# A minibinder at the sheet edge of a 2'-5' RNA ligase superfamily protein

The target was a 2'-5' RNA ligase superfamily protein from Nocardiaceae, possibly a single domain of it, and the starting design was a 71-residue minibinder. All structures here were modelled, so every effect on binding should be read as a prediction rather than a measurement.

Target sequence: MVQSVELLFDEATDVAVRAEWQRLWDAGMPSRTRVRAESNRPHITLFVARHIPPEIDELLGRRIATPSFHVRLGGLVMFGGRHVTLSRLVVPSKALLSLHRSVFDLAEHATEVTPHIRPGEWTPHVTLARRLPADQIPEAARLLDGGDIVGRASVVRRWDGDAKREWVVTAPP

Starting design: DSDRNYAILLGFLGLFVPEGGIIILNRRKDGDKTLYDVTLKYEGKTYADIFDDKNLKEDFKKFAEKVESSR

The predicted pose of the binder on its target:
Amino acid sequence: MVQSVELLFDEATDVAVRAEWQRLWDAGMPSRTRVRAESNRPHITLFVARHIPPEIDELLGRRIATPSFHVRLGGLVMFGGRHVTLSRLVVPSKALLSLHRSVFDLAEHATEVTPHIRPGEWTPHVTLARRLPADQIPEAARLLDGGDIVGRASVVRRWDGDAKREWVVTAPP
Amino acid sequence: DSDRNYAILLGFLGLFVPEGGIIILNRRKDGDKTLYDVTLKYEGKTYADIFDDKNLKEDFKKFAEKVESSR
């Protein structure tokens, strides 16, 4: 399991992403709707590692302001593997890239940091479906033809995949 | 139509993307044309091209050859 620092959206944006999850699910695809836990939320992963020291949570709270910037969820991103992970690209705005850099700099001493999370190598995305067979991708594309989702970032959370716990690490706006 | 062509392109790219690779696809209009910005990030390299909706198979072949020849 892994641990992460994640950017969440306001309610309207969250609902829009969940609607795409549901559309894929209703068509028989393995979208994120499959996960019924209350912690299952649309998100952008800002940082991910095998273990993030809990001391970093205090630093995040002191150094990372509550986000209040717009986001744009645009084109499709496919991560290769035995089966494809399908995501929306998040347009890498200056505000988003600055937030990502700030989180990375505070957390870079975490254990087993993945290479794709480094500034300059990061592809910001919101996952729609995991383990998607290649033969389902054309149908998924047709179901996701509604154009960009324009929305807002709202809070930064920590996710502990070992403990199955989430908590907010920035103050509410 | 362009929605069918988009789905076909995604199918080609889904089969093409290697383990550890990331493909980013953006569809856009340019006047009457439908274009696709295609990017592959793989093994620290980035490959990018613009595909024309009316020429997807040839544009994909050219892109795949570009990726293979740079290994």
């Amino acid at each position: 399991m892994v641990q992460s620092v994640e950017l969440l959206f306001d309610e309207a944006t969250d609902v829009a992403v969940r609607a795409e999850w549901q559309r894929l699910w209703d068509a028989g695809m393995p979208s994120r709707t499959r996960v019924r836990a209350e912690s299952n939320r649309p998100h952008i992963t800002l940082f991910v590692a095998r273990h993030i020291p809990p001391e970093i949570d205090e630093l995040l709270g002191r150094r990372i302001a509550t986000p209040s910037f717009h986001v744009r969820l645009g084109g499709l991103v496919m991560f290769g593997g035995r089966h494809v992970t399908l995501s929306r690209l998040v347009v890498p705005s200056k505000a988003l890239l600055s937030l990502h850099r700030s989180v990375f700099d505070l957390a870079e001493h975490a254990t087993e940091v993945t290479p794709h999370i480094r500034p300059g190598e990061w592809t910001p995305h919101v996952t729609l479906a995991r383990r998607l067979p290649a033969d389902q991708i054309p149908e998924a594309a047709r179901l996701l033809d509604g154009g960009d989702i324009v929305g807002r970032a709202s809070v930064v959370r920590r996710w502990d995949g070992d403990a199955k716990r989430e908590w907010v690490v920035t103050a509410p706006p | 139509d362009s929605d069918r062509n988009y789905a076909i392109l995604l199918g080609f790219l889904g089969l093409f993307v290697p383990e550890g690779g990331i493909i980013i696809l953006n569809r856009r209009k340019d006047g009457d044309k439908t274009l696709y910005d295609v990017t592959l990030k793989y093994e620290g390299k980035t490959y990018a091209d613009i595909f024309d909706d009316k020429n997807l198979k040839e544009d994909f072949k050219k892109f795949a050859e570009k990726v293979e020849s740079s290994r």

The binder's first strand ran along an edge strand of the target, with G21, I23 and L25 forming backbone hydrogen bonds to target G80, M78 and L76, respectively. Binder I22 rested on target F79 and binder I24 on V77, L89 and T123, while K41, from the second strand, hydrogen-bonded to T123.

The binder's first helix lay against this strand and a neighboring target helix. Its Y6, A7, L10, L13 and L15 together covered target L76, M78, A134, P138 and A141. In the following loop, V17 and E19 met target G80 and G81. Near the binder's N-terminus, D3 sat close to the like charge of target D145.

Each trial mutated the current lead, the best design up to that point. All mutations were in the binder.

## Trial 1: A7F, G20Q, I22F and L25M

With A7F, G20Q, I22F and L25M, predicted binding came out far weaker than for the starting design. The variant could not be placed reliably on the target. Helix residue A7 had faced target P138, while strand residues G20, I22 and L25 had lain beside target G80, F79 and L76. Added bulk may have crowded these positions, but no one mutation could be blamed.

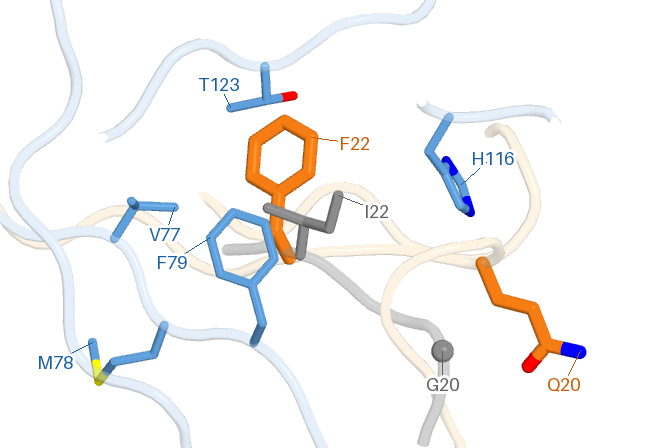
Binder mutations I22F and G20Q with target V77, M78, F79, H116 and T123; in the close-ups, old side chains are gray, new ones orange and target residues blue. Dashes in these pictures mark polar contacts in a single prediction; some don't hold up in repeat predictions, and the text doesn't count them.

## Trial 2: D3Y, A7T, L10V and G21F

The expectation for D3Y, A7T, L10V and G21F was much weaker binding. Again no dependable complex emerged. Tyrosine removed the like charge near target D145, but threonine added a branch against target P138, and valine shortened the side chain covering target L76, M78 and A141. Phenylalanine replaced a glycine whose backbone bonded to target G80. Lost coverage and a crowded strand were both plausible causes.

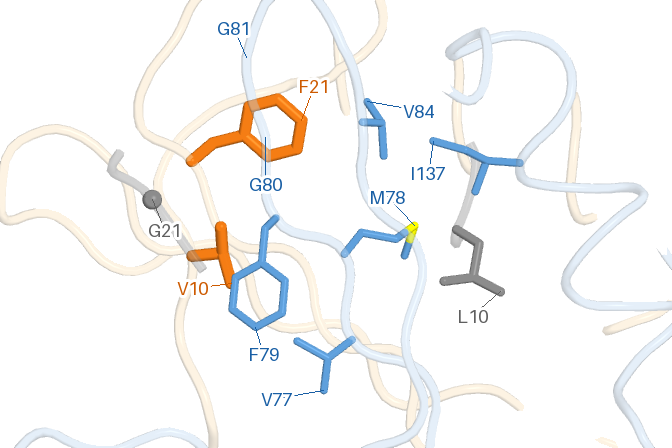
G21F and L10V with target V77, M78, F79, G80, G81, V84 and I137.

## Trial 3: G14A

The G14A variant outperformed the starting design in predicted binding. Glycine, in the binder's first helix, had only grazed target M78, V84 and I137. Alanine settled against M78, A134 and I137, although neighboring binder L13 loosened its contact with M78. The added methyl group probably filled a small nonpolar gap, and alanine also favors a helix more than glycine does. This variant became the current lead.

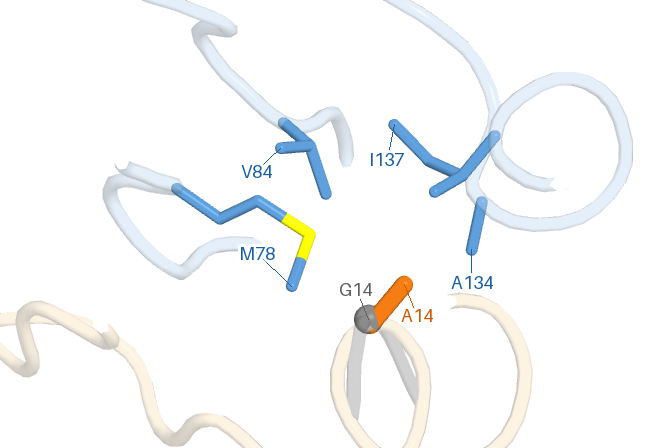
G14A with target M78, V84, A134 and I137.

## Trial 4: A7I, P18Y, I23W and N26Q

With A7I, P18Y, I23W and N26Q, computed binding fell far below that of the current lead. The arrangement of the complex became uncertain. Binder P18 and N26 had been marginal to the interface, but A7 met target P138, and I23 engaged target M78 through both backbone and side chain. Larger residues at those two sites may have pushed the partners apart, or losing proline may have loosened the loop.

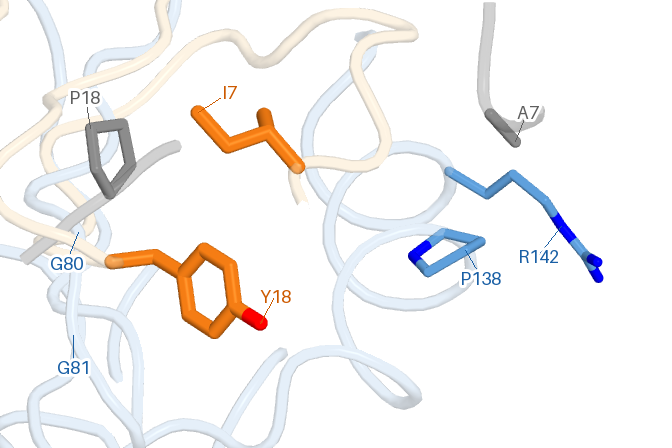
A7I and P18Y, overlaid on the earlier design's pose, with target G80, G81, P138 and R142.

## Trial 5: V17L

V17L was expected to strengthen binding. Valine in this binder loop had rested on target G80, whereas the longer leucine also reached M78. Binder G20 gained a backbone hydrogen bond to G80 as well. The extra reach apparently covered more nonpolar surface and helped seat the start of the binder's strand. V17L joined G14A in the current lead.

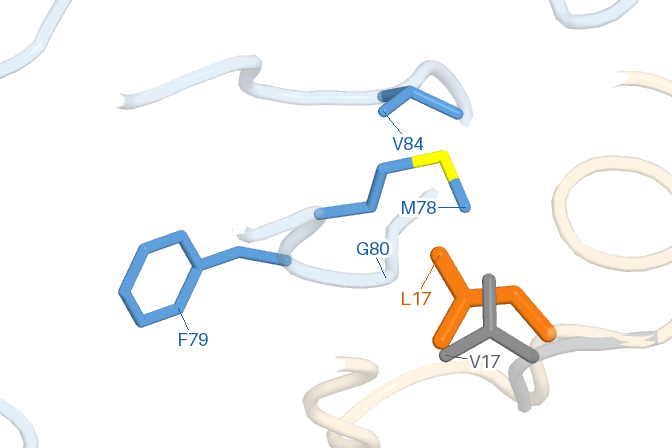
V17L with target M78, F79, G80 and V84.

## Trial 6: I22T

The I22T variant roughly matched the current lead in predicted binding. Threonine lay against target F79, as isoleucine had. Both residues branch at the beta carbon and suit a strand, which may have mattered more here than hydrophobicity. The mutation was not adopted in this trial.

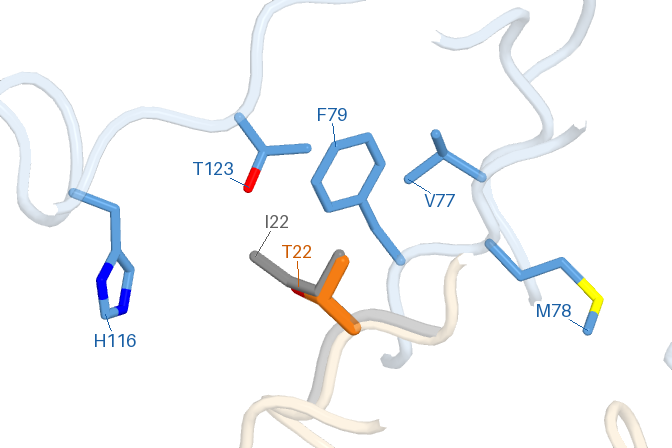
I22T with target V77, M78, F79, H116 and T123.

## Trial 7: Y6E, A7P, L17V and E19K

With Y6E, A7P, L17V and E19K, modelled binding came out far weaker than for the current lead. Glutamate lost the tyrosine's contact with target A141, and lysine only skimmed target G81. Valine no longer reached target M78, and the bond from binder G20 to target G80 disappeared, undoing the gains of trial 5.

Proline added target A141 to alanine's contacts with P138 and R142, and binder N26 gained a hydrogen bond to the backbone of target G75. These additions did not compensate, and proline may also have strained the helix.

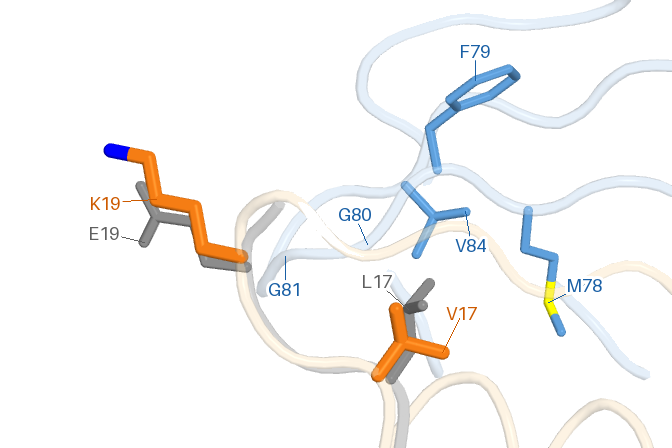
L17V and E19K with target M78, F79, G80, G81 and V84.

## Trial 8: L17Y

L17Y was predicted to weaken binding sharply. Leucine had fitted against target M78 and G80, but with tyrosine the binder found no well-defined position. Taken with the valine results, this suggested a site of limited size, which leucine filled better than valine and which could not accept a rigid ring with a polar tip.

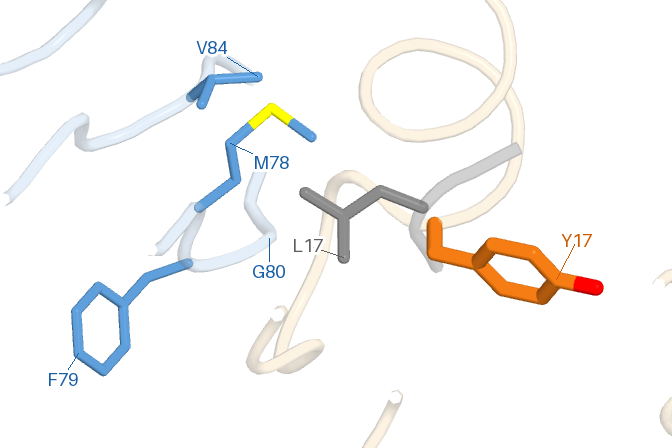
L17Y, overlaid on the earlier design's pose, with target M78, F79, G80 and V84.

## Trial 9: L15N, I22T, K57D and S69A

The variant carrying L15N, I22T, K57D and S69A stood about level with the current lead in computed binding. Binder position 15 only brushed target A134 with either residue, and T22 kept the contact with target F79. Positions 57 and 69, in the binder's second helix, stayed clear of the target. Binder L10 picked up a contact with target L76, without evident benefit. The lead was unchanged.

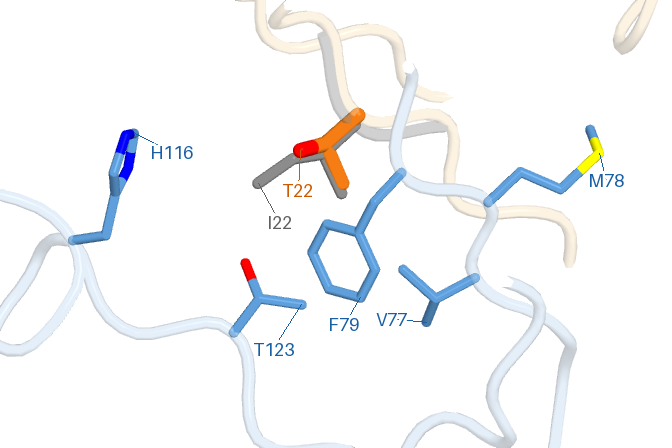
I22T with target V77, M78, F79, H116 and T123.

## Trial 10: A7N, L13I, E19S and N26A

With A7N, L13I, E19S and N26A, predicted binding dropped far below that of the current lead. No trustworthy binding geometry remained. Binder L13 and N26 had made only glancing contacts, while E19 had rested on target G81 and A7 on target P138 and R142. A polar asparagine, which is also a poor helix former, may have been unwelcome against P138, though its effect was not isolated.

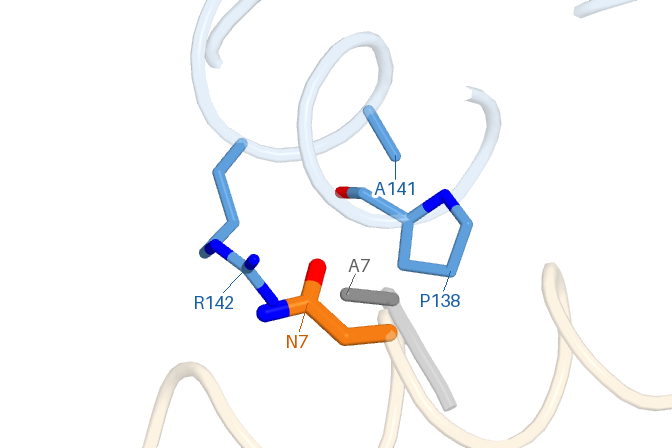
A7N, overlaid on the earlier design's pose, with target P138, A141 and R142.

## Trial 11: L25N

The forecast for L25N was a large loss of binding. The complex could no longer be modelled with confidence. Binder L25 had engaged target L76 through a backbone hydrogen bond, which asparagine could in principle also make, so the contacts alone did not explain the result. A nonpolar side chain may have been needed to hold the binder's strand in shape for pairing.

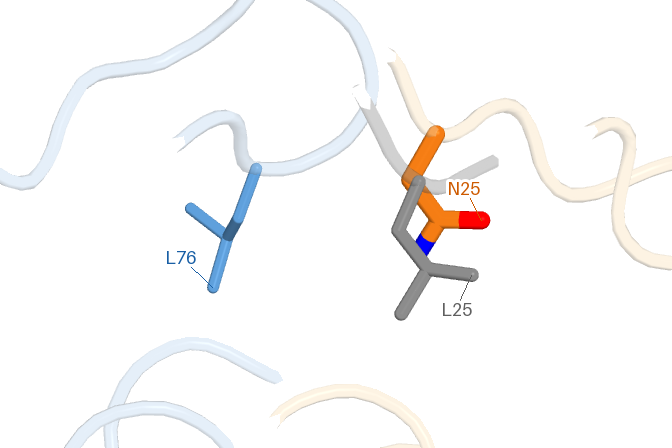
L25N with target L76.

## Trial 12: L13Q, L17M, E19A and I22K

The combination of L13Q, L17M, E19A and I22K greatly underperformed the current lead in predicted binding. Its placement on the target was unresolved. Glutamine made a helix position near target M78 polar, methionine replaced the leucine fitted to target M78 and G80, and alanine shortened the side chain at target G81. Lysine put a flexible, charged residue beside target F79. Their individual costs could not be separated.

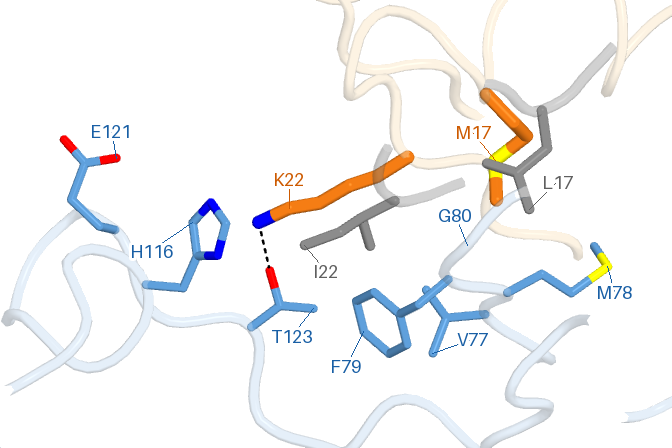
L17M and I22K with target V77, M78, F79, G80, H116, E121 and T123.

## Trial 13: R4P, E19D, I22T and L25V

With R4P, E19D, I22T and L25V, modelled binding came out stronger than for the current lead. The mutated positions kept their roles: P4 stayed off the target, while D19, T22 and V25 still met target G81, F79 and L76, respectively. The gains appeared elsewhere. Binder D3 formed a hydrogen bond through its backbone to target D145, binder R27 made a salt bridge with D145, and binder Y6 reached target L76.

Proline near the start of the helix, or a nonpolar, strand-favoring valine at 25, may have adjusted how this end of the binder sat. No single mutation could be credited, and all four entered the current lead.

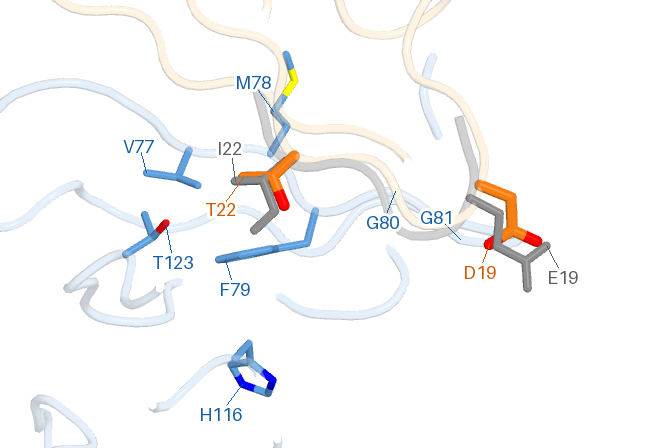
I22T and E19D with target V77, M78, F79, G80, G81, H116 and T123.

## Trial 14: Y6R

Y6R was expected to leave binding essentially unchanged. Tyrosine had lain against target L76 and A141. Arginine instead hydrogen-bonded to the backbone of target A141 and L144 and formed a salt bridge with D145. The polar gains seemed to offset the lost nonpolar contact, and the lead kept Y6.

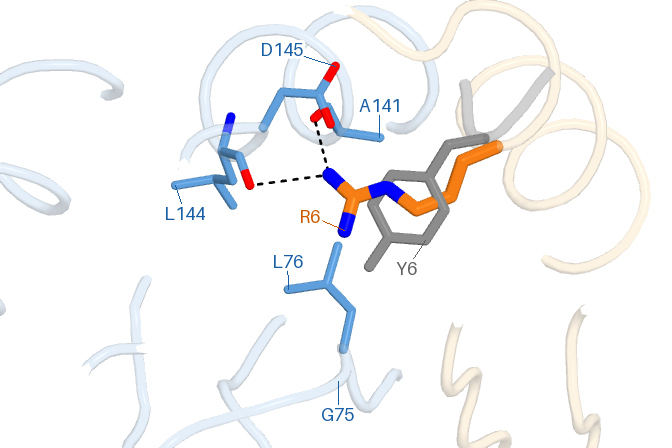
Y6R with target G75, L76, A141, L144 and D145.

## Trial 15: L15A

The L15A variant was about on a par with the current lead in predicted binding. Leucine had only skirted target A134, and alanine made no lasting contact. Together with the asparagine of trial 9, this marked binder position 15 as peripheral. L15 was retained.

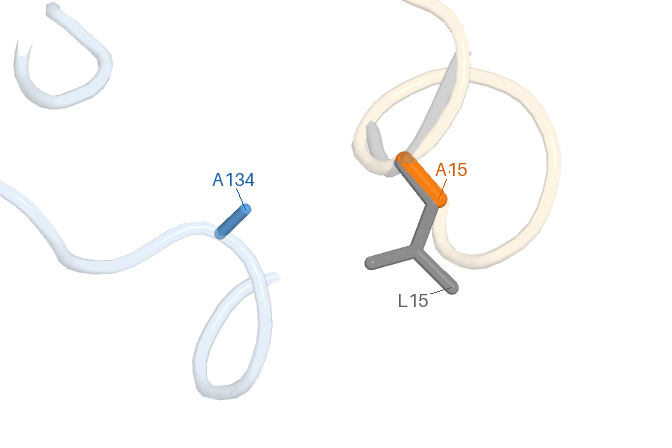
L15A with target A134.

## Trial 16: D19E

With D19E, computed binding came out about equal to that of the current lead. Both acidic residues rested on target G81, so the extra methylene seemed unimportant. Since I22T alone had also been neutral, this reversal pointed to R4P, L25V or a combined effect as the likelier source of the gain in trial 13. D19 stayed.

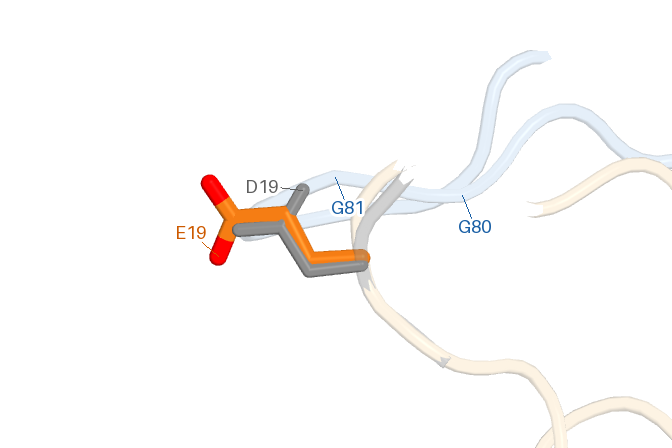
D19E with target G80 and G81.

## Trial 17: L10F

L10F was predicted to make little difference to binding. Phenylalanine covered the same target residues as leucine: L76, M78, I137 and A141. Binder Y6 gained a contact with target D145, while binder A7 lost one with target R142. The patch apparently had room for a ring but offered no clear reward, and the lead kept L10.

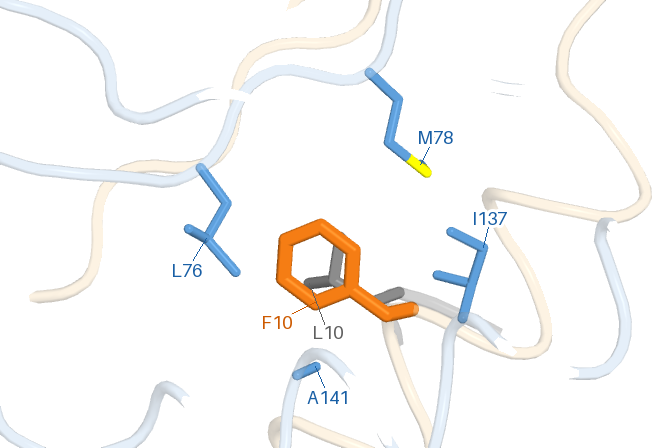
L10F with target L76, M78, I137 and A141.

## The final design

The best design came from trial 13 and carried R4P, G14A, V17L, E19D, I22T and L25V. Its interface was modelled with confidence, and its predicted binding was far stronger than that of the starting design.

Final design: DSDPNYAILLGFLALFLPDGGTIIVNRRKDGDKTLYDVTLKYEGKTYADIFDDKNLKEDFKKFAEKVESSR

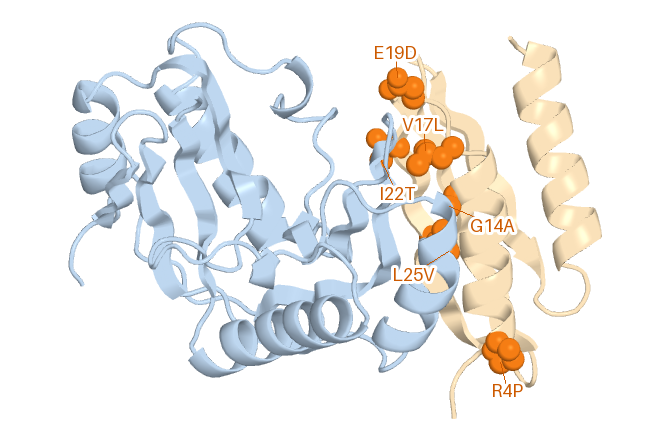
The whole final complex, with the target pale blue, the binder pale orange and the side chains that differ from the start as orange spheres.

## What this target wants from a binder

The predictions favored a strand paired with the target's edge, with binder positions 20, 21, 23 and 25 hydrogen-bonding to the backbone of target G80, M78 and L76. Binder position 22 accepted isoleucine or threonine against target F79, and position 25 suited leucine or valine. Binder I23, I24 and K41 kept their starting contacts.

Beside the strand, the models favored closely sized nonpolar side chains around target M78: leucine or phenylalanine at binder position 10, alanine at 14 and leucine at 17. Toward the rim, binder position 6 accepted tyrosine or arginine, 19 accepted either acidic residue, and 15 was permissive. Target D145 offered a polar anchor for binder R27 and the backbone of D3.

The clearest things to avoid were tyrosine at binder position 17 and asparagine at 25, each of which alone caused a large predicted loss. Every variant that replaced binder A7 also fared much worse, but always alongside other mutations, so keeping alanine against target P138 was a prudent choice rather than a demonstrated requirement.